Side-chain changes in a minibinder for an Actinomycetes cupin

The target was a cupin domain-containing protein from Actinomycetes, possibly a single domain of it: MTFEPTAIQKFGVRDATDWLQVGDHQAYVGYIADEDEGSHLGLAYIRFRKGVEFDFLWAYDEVAVVTKGSLTVWYGDEVITVGVGESLYMPAGVRGRFDIREDMEAFCVHYPTDGKAGREWQGPELLPADAEIRPVSIDEVWD

The starting design was an 88-residue minibinder: GRKEREAALAKNFRRFRQLLQEYRESDDKAGVAAEARAHIREGYPNPGQARLLFEFLDDHIATVNADPGAAPTLFDYIKLFRKVLRQL

This is the structural model for those sequences.
């Protein structure tokens, strides 16, 4: 899709293009828009397959709204499972661990979107670190 | 075709990320920067792709020189690679 930063507009997961795989995980991110399209928010969908596990620690605040399946995370000893229509808040600098128990999809919004916070980050090591990034076929993401 | 070009870009981008990590860690920062510039020239024949990588490299060099602890995040790299792919 073409994102118009000054227009009220609708989008869905099928409007996300250029899907990218995170490391060796079956964990996929498809962007709607970020600062390059003039958005003040990072707007993306994620699709993670059952069995995906990795730690996260972001330099931005992020909300994930689950649209399919469920999203399970660990926060210390607490296990949190987020179902369809529920949301997960992941504040900057706070470590968690994805522990995906069923194939899932979520709409994600993060702020700030321009990457400067990460490059100037003075907190704990951001995670995941050094993960490979590769494009994926639509069949890997949608099936 | 496009899938083959995407795979080649992914391989070259992995090397680019490795070189930026080496720049942060190396005692020979000038040598690593020169290798990174050569890699961009050889691995990214599309001028738009090369420009994106050169700009990111220059920003990285400036950032590390001002704050040696600074590093791009995984998501900085995801966003950069998304832009590179859009140049195909």
């Amino acid at each position: 899709m073409t994102f118009e930063p000054t227009a009220i507009q609708k989008f869905g997961v099928r409007d996300a293009t250029d899907w990218l795989q995170v490391g060796d995980h079956q964990a996929y991110v498809g962007y709607i828009a970020d600062e390059d399209e003039g958005s003040h928010l990072g707007l993306a969908y994620i699709r993670f397959r059952k069995g995906v596990e990795f730690d996260f620690l972001w330099a931005y605040d992020e909300v994930a709204v689950v649209t399919k399946g469920s999203l399970t995370v660990w926060y210390g000893d607490e296990v949190i499972t987020v179902g369809v229509g529920e949301s997960l808040y992941m504040p900057a600098g706070v470590r968690g661990r994805f522990d995906i128990r069923e194939d899932m999809e979520a709409f994600c919004v993060h702020y700030p979107t321009d990457g400067k916070a990460g490059r100037e980050w003075q907190g704990p090591e951001l995670l995941p670190a050094d993960a490979e990034i590769r494009p994926v076929s639509i069949d890997e993401v949608w099936d | 075709g496009r899938k083959e070009r995407e795979a080649a870009l992914a391989k070259n981008f992995r090397r680019f990320r490795q070189l930026l990590q080496e720049y942060r860690e190396s005692d020979d920062k000038a040598g690593v920067a020169a290798e990174a510039r050569a890699h961009i020239r050889e691995g990214y024949p599309n001028p738009g792709q090369a420009r994106l990588l050169f700009e990111f490299l220059d920003d990285h060099i400036a950032t590390v020189n001002a704050d040696p602890g600074a590093a791009p995040t995984l998501f900085d790299y995801i966003k950069l690679f998304r832009k590179v792919l859009r140049q195909l």

All structures and outcomes here were computed rather than measured, and real binding may differ.

In the first round, given T73S and D76E, the variant was expected to far surpass the starting design in binding. On the binder's fourth helix, Asp76 had only grazed the target, whereas the longer Glu76 lay against target Gly115 and Lys116 and formed a salt bridge with Arg119. In the preceding binder loop, Ser73 made less contact than threonine had. Glutamate's reach is the likelier explanation, though the changes were not tested separately. Both were carried forward as the running best.

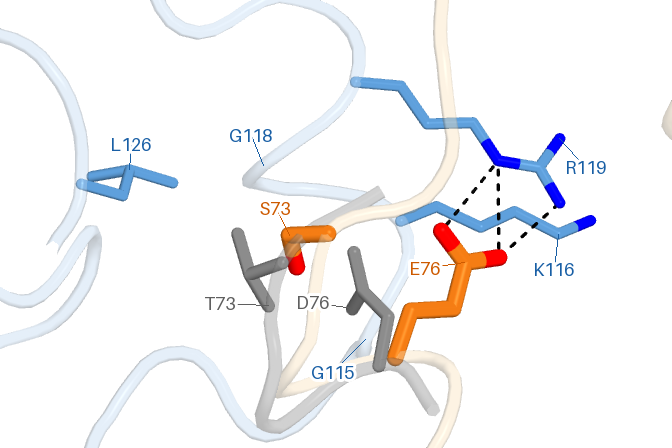
D76E and T73S near target Gly115, Lys116 and Arg119, with old side chains gray, new ones orange and target residues blue. Each close-up shows one of several predicted models, with close polar atoms joined by dashes; the discussion ignores those that don't recur across predictions.

When F75W and F81I were applied next, predicted binding dropped sharply. On the fourth helix, Trp75 still met target Tyr60 but traded His110 and Gly115 for Asp114 and Gly118. Binder Ile81 kept most of phenylalanine's partners but lost target Arg134. One side chain may have been too bulky, or the other too small. The running best stood.

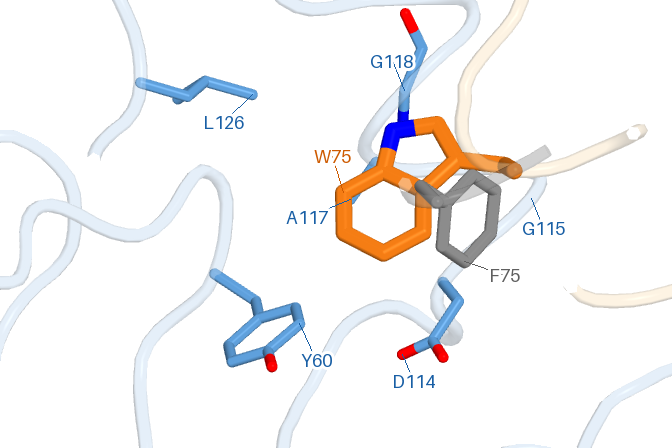
F75W near target Tyr60, Asp114 and Gly118, with the old binder laid onto the new pose.

The predicted interface with L74Q and R86L was far worse than that of the running best, and both were dropped. Binder Leu74 had nestled against target Pro128 and Ile133, while Arg86, at the other end of the fourth helix, had paired with target Asp18 and Glu37. The variant could not be placed reliably, so the loss of a greasy contact or a useful charge is only an inference.

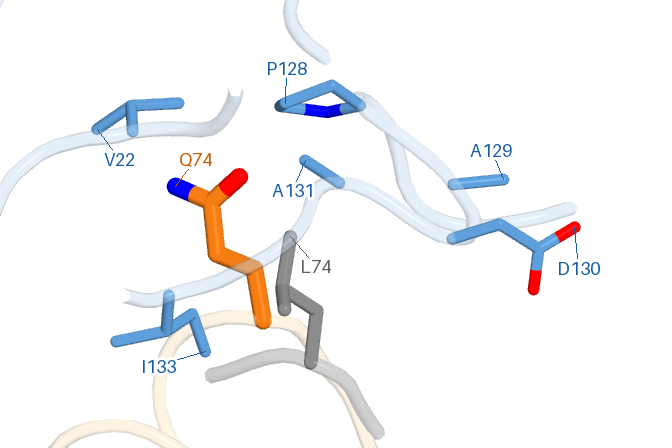
L74Q near target Pro128, Asp130, Ala131 and Ile133.

F75Q and E76G rendered the binder much less potent in the prediction, and neither was kept. Binder Gln75 hydrogen-bonded to target Tyr31 and Tyr60 but lacked the ring's contact with His110. Binder Gly76 had no side chain to pair with target Arg119, and glycine also tends to loosen helices. The whole binder shifted on the target.

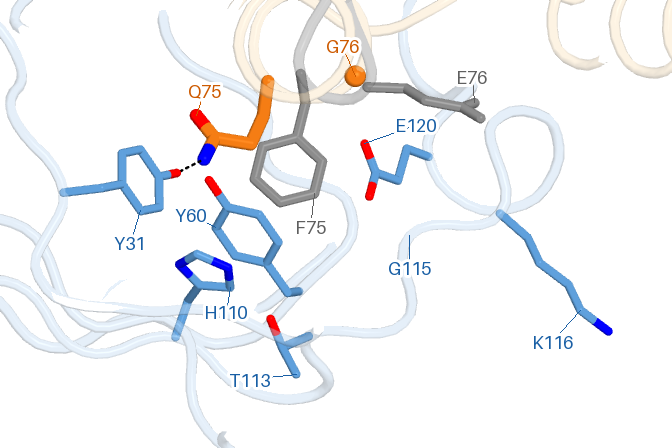
F75Q and E76G near target Tyr31, Tyr60, His110 and Lys116.

Given A10V and F75Y, the fifth round's variant was expected to bind better than the running best. On the first helix, Val10 reached target Glu132 and Arg134, where alanine had hardly met the surface. Binder Tyr75 preserved the ring's contacts with target Tyr60, His110 and Gly115 and added a hydrogen bond to His110. Either addition could have helped, and both were carried forward.

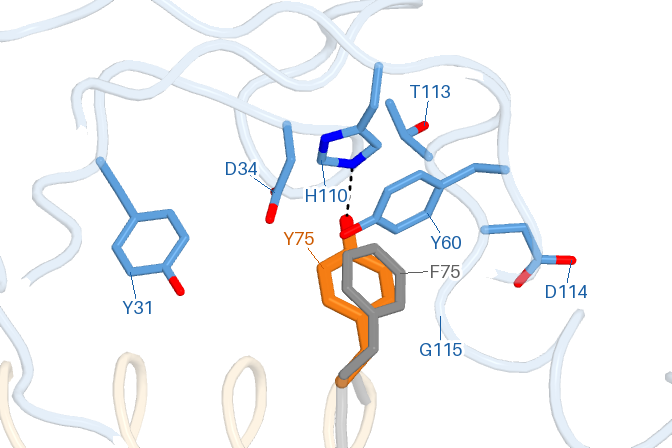
F75Y near target Tyr60, His110 and Gly115.

With F81N and L85I applied, computed binding fell steeply, and the pair was discarded. Binder Phe81 had covered target Leu20, Ile133 and Pro135, and binder Leu85, a helical turn away, had shared that proline. No dependable pose emerged, but a small, polar asparagine seems a poor match for such a nonpolar patch.

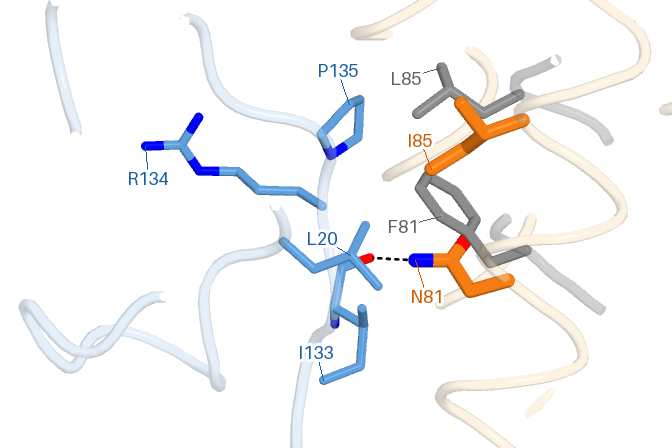
F81N and L85I near target Leu20, Ile133 and Pro135.

For E76D and R86S, the modelled interface was much poorer, leaving the running best in place. Binder Asp76 kept its negative charge yet lost the salt bridge to target Arg119, again suggesting that length mattered. Binder Ser86 made no lasting contact, giving up arginine's bridges to target Asp18 and Glu37. Either loss could account for the drop.

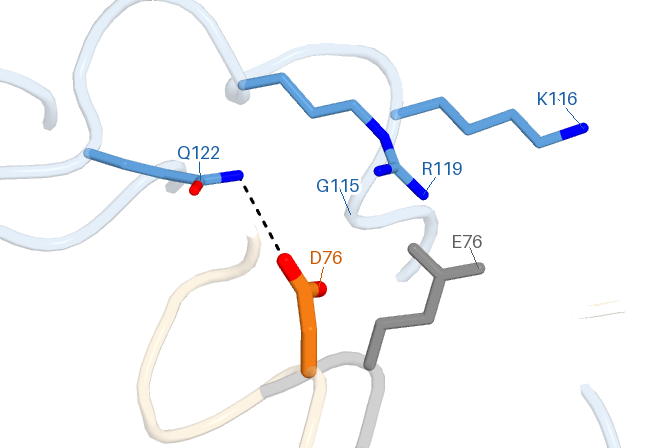
E76D near target Gly115, Lys116, Arg119 and Gln122.

R14V, S73T and L85H made the binder more potent in the prediction, and this variant became the running best. On the first helix, Val14 exchanged a salt bridge with target Glu132 for close contact with Asp130 and Glu132. The restored binder Thr73 settled against target Ala59, Gly118, Arg119 and Gln122 and hydrogen-bonded to the Gly115 backbone, where serine had only skimmed the surface. Binder His85 stayed on target Pro135. The snugger loop may have helped, but no single change can take the credit.

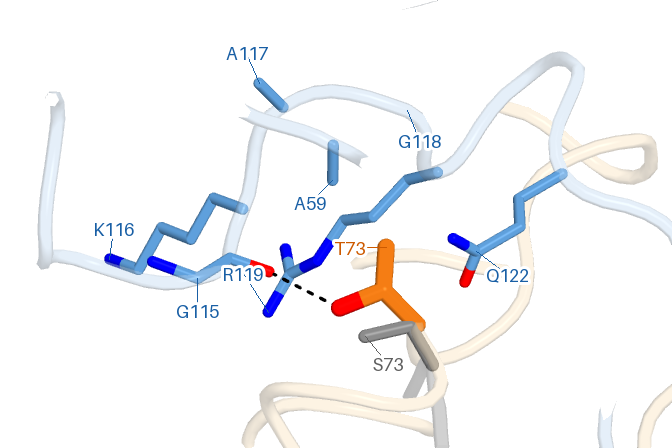
S73T near target Ala59, Gly115, Gly118, Arg119 and Gln122.

Given R17W and K79V, the variant was expected to fall far short of the running best and was set aside. Arg17, on the first helix, had hydrogen-bonded to the target backbone at Pro128 and Ala131, while tryptophan found no stable partner. On the fourth helix, Val79 touched target Asp114 but could not replace lysine's salt bridge to Glu35 or hydrogen bond to the Thr113 backbone. The binder also moved.

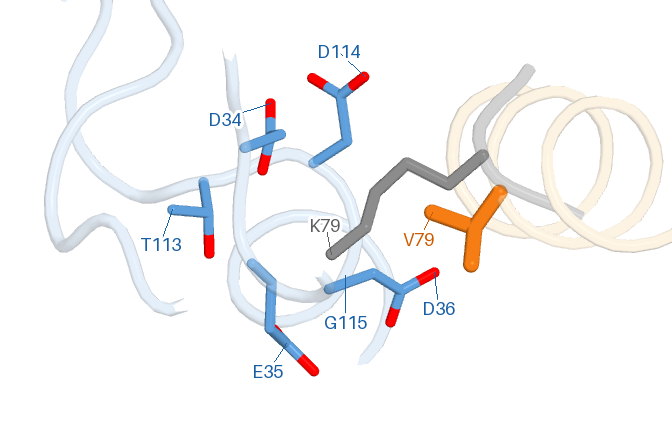
K79V near target Glu35, Thr113 and Asp114.

When E6Y and Q21R were applied to the first helix in round ten, predicted binding went down, so neither stayed. Binder Glu6 had rested on target Pro135, a contact tyrosine did not hold. Binder Arg21, like the glutamine before it, only brushed the target near Ala129, apparently offering little in return.

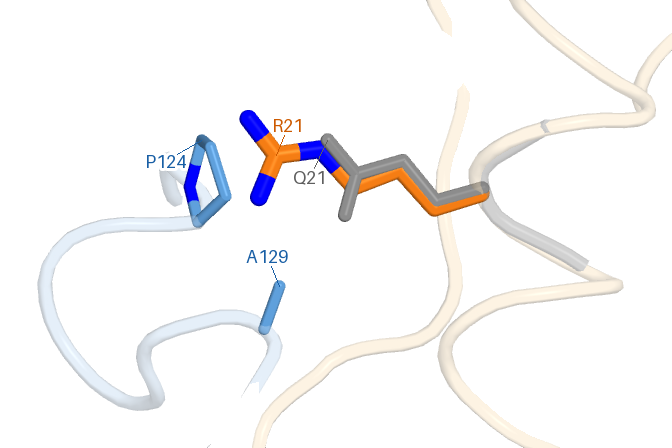
Q21R near target Pro124 and Ala129.

The computed interface for L74M and H85V was far weaker than that of the running best, which was retained. Binder Leu74 had leaned on target Leu127 and made a backbone hydrogen bond to Gln122, while binder His85 had met target Pro135. Both replacements were nonpolar, and without a trustworthy pose the contacts did not explain so large a drop.

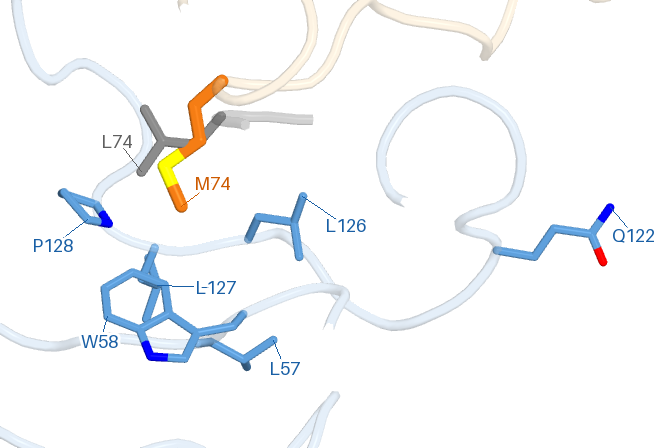
L74M near target Gln122, Leu127 and Pro128.

I78Q and F81H were predicted to leave the binder far less potent and were not adopted. On the fourth helix, Ile78 had touched target Val22, and binder Phe81 had covered target Leu20, Ile133 and Pro135. The variant's placement was uncertain, but more polar side chains would plausibly suit this hydrophobic surface less well.

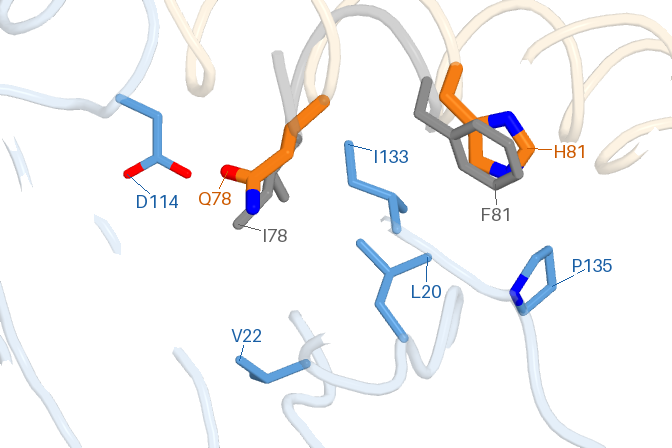
F81H and I78Q near target Leu20, Val22, Ile133 and Pro135.

Given E6K, V14A and K83R, binding was expected to trail the running best by a wide margin, and all three were dropped. Binder Lys6 still met target Pro135, and binder Arg83 added a salt bridge to target Glu35 while keeping the one to Asp36. Binder Ala14, however, lost valine's close fit against target Asp130 and Glu132. Extra charge pairs evidently did not guarantee a better prediction.

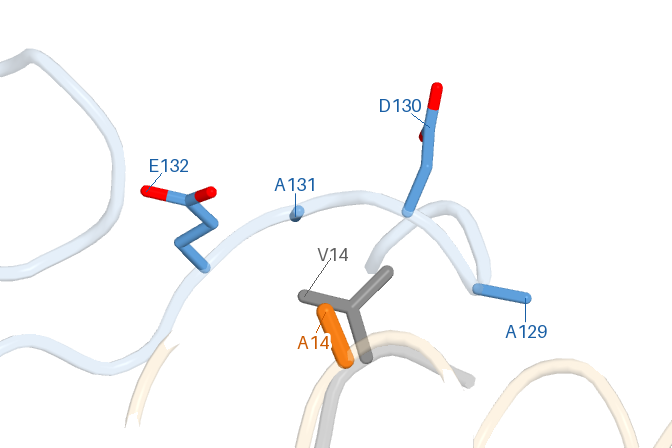
V14A near target Ala129, Asp130 and Glu132.

Once Q18M, T73V and Y75H were applied, modelled binding plunged, and the running best remained. Binder Gln18 and Thr73 had hydrogen-bonded to the target backbone at Ala129 and Gly115, respectively, and binder Tyr75 to target Asp34 and His110. No reliable pose was found, but methionine and valine lack the old polar groups, and histidine has less reach than tyrosine.

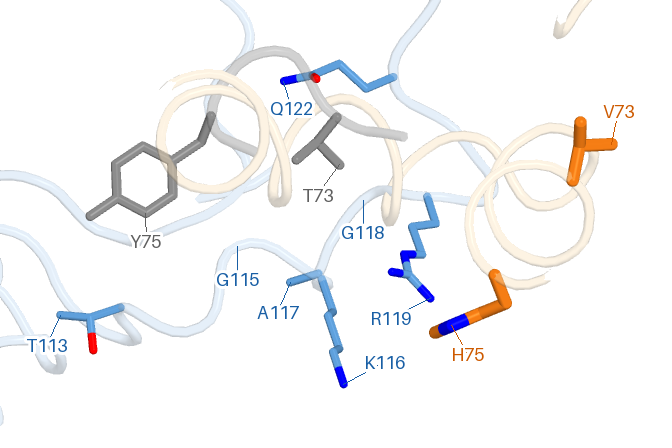
Y75H and T73V near target Thr113, Gly115 and Arg119, with the variant laid onto the earlier design's pose.

The predicted interface for F81L, R82Y and R86G, all on the fourth helix, was much worse, and none was kept. Binder Arg82 had paired with target Asp34, and binder Arg86 with target Asp18 and Glu37. The changes removed both positive charges along with the ring over target Leu20. Any of these losses could have mattered, and no convincing pose was available to distinguish them.

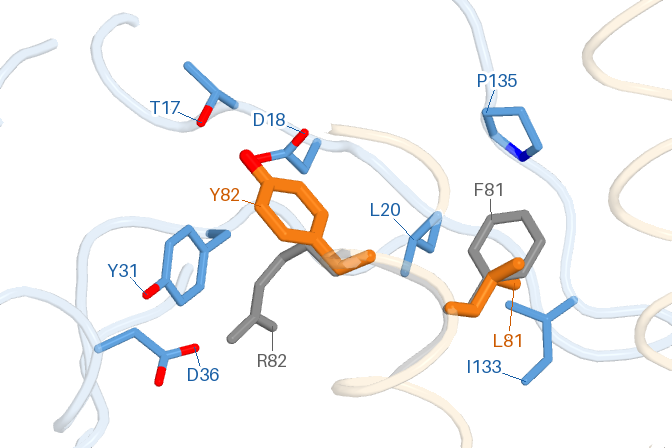
R82Y and F81L near target Asp18, Leu20, Tyr31 and Ile133, with the variant laid onto the earlier design's pose.

R17I, I78M and R82I rendered the binder far less potent by computation and were discarded. Binder Met78 spread from target Val22 onto Leu20 and Val29. But binder Ile17 lost arginine's hydrogen bonds to the target backbone, and binder Ile82, though still against target Asp18 and Tyr31, could not bridge to Asp34. Broader nonpolar contact seemingly did not make up for the polar links.

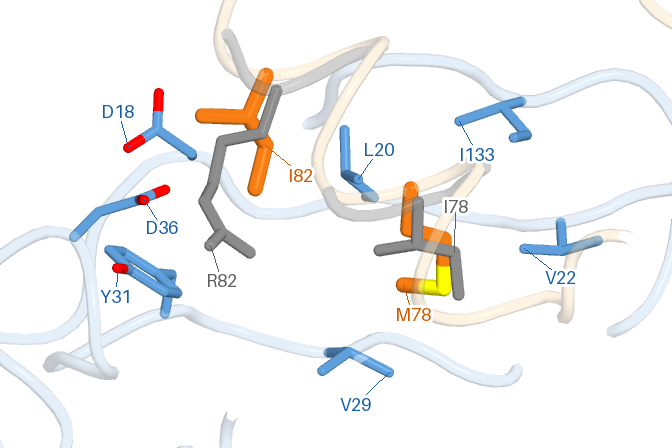
R82I and I78M near target Asp18, Leu20, Val22, Val29 and Tyr31.

Given G69Y and Y75Q, the variant was expected to bind far less well than the running best and went no further. In the binder's loop, Gly69 had grazed target Arg119, and tyrosine found no lasting contact. Binder Gln75 still met target Tyr60 and hydrogen-bonded to His110, but lost Asp34 and Thr113. Both variants with glutamine here shifted position, hinting that the ring helped seat the binder.

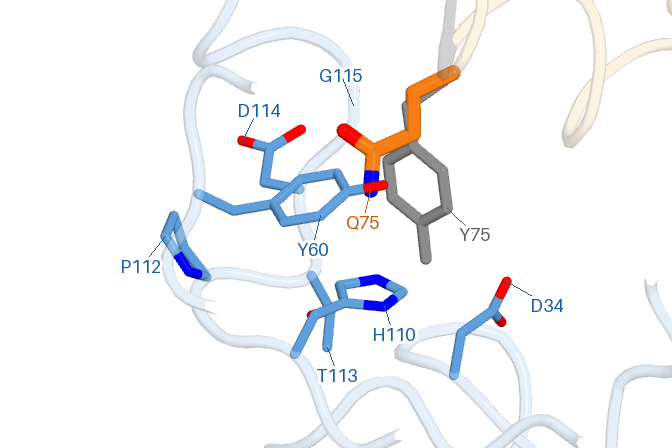
Y75Q near target Asp34, Tyr60, His110 and Thr113.

When Q18I and R86K were applied, predicted binding declined, and the running best held. Binder Ile18 stayed against target Ala129 without glutamine's hydrogen bond. Binder Lys86 kept the bridge to target Glu37 but lost Asp18 and Tyr31, perhaps because lysine's compact tip spans fewer partners than arginine's broad one.

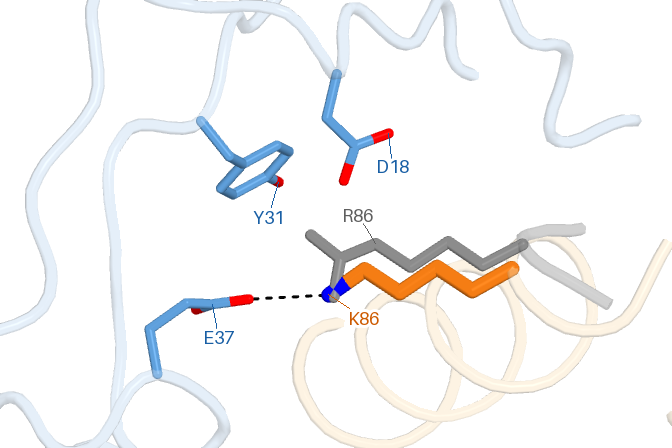
R86K near target Asp18, Tyr31 and Glu37.

For T73Y, R82Y and K83N, the modelled interface was far poorer than that of the running best, and the changes were rejected. Binder Thr73 had fitted closely against the target loop around Gly118, where tyrosine may be too large. Binder Arg82 and Lys83 had formed salt bridges with target Asp34 and Asp36, which neutral replacements cannot do. The pose was too uncertain to check either idea.

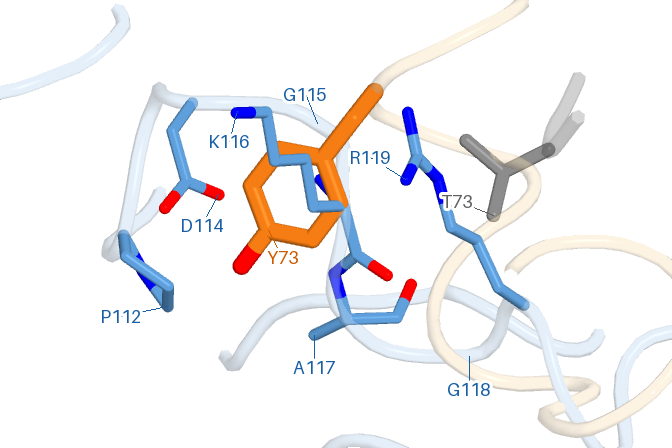
T73Y near target Gly115, Gly118 and Arg119, with the variant laid onto the earlier design's pose.

The best design overall came from round eight and was predicted to bind far better than the start, with a confidently modelled interface. It carried A10V, R14V, F75Y, D76E and L85H, with threonine back at position 73: GRKEREAALVKNFVRFRQLLQEYRESDDKAGVAAEARAHIREGYPNPGQARLLFEFLDDHIATVNADPGAAPTLYEYIKLFRKVHRQL

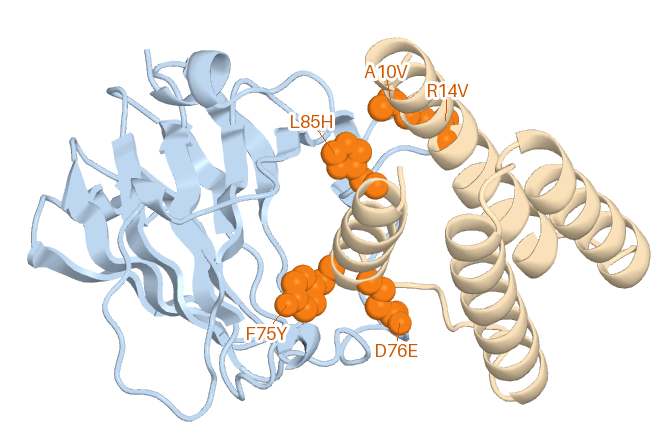
The final complex, with the target pale blue, the binder pale orange and side chains that differ from the start as orange spheres.

The predictions favored a binder whose fourth helix matched both the greasy and the charged parts of this target, although changes always came in groups, so individual preferences are inferred. Binder Leu74, Ile78 and Phe81 supplied nonpolar cover for target Leu127, Val22, Leu20, Ile133 and Pro135. Binder Lys79, Arg82, Lys83 and Arg86 offered positive charge to target Asp18 and the acidic run from Asp34 to Glu37. Binder position 75 did best with tyrosine, combining a ring with hydrogen bonds, and position 76 with glutamate, long enough to reach target Arg119.

Around that helix, the predictions favored a small, hydrogen-bonding threonine at binder position 73, valines at 10 and 14, and Arg17 and Gln18 to hold the target's backbone. They argued against polar side chains on the hydrophobic patch, removing the charges facing the acidic residues, shortening side chains that reached a partner, and adding bulky rings at binder positions 6, 17, 69 or 73.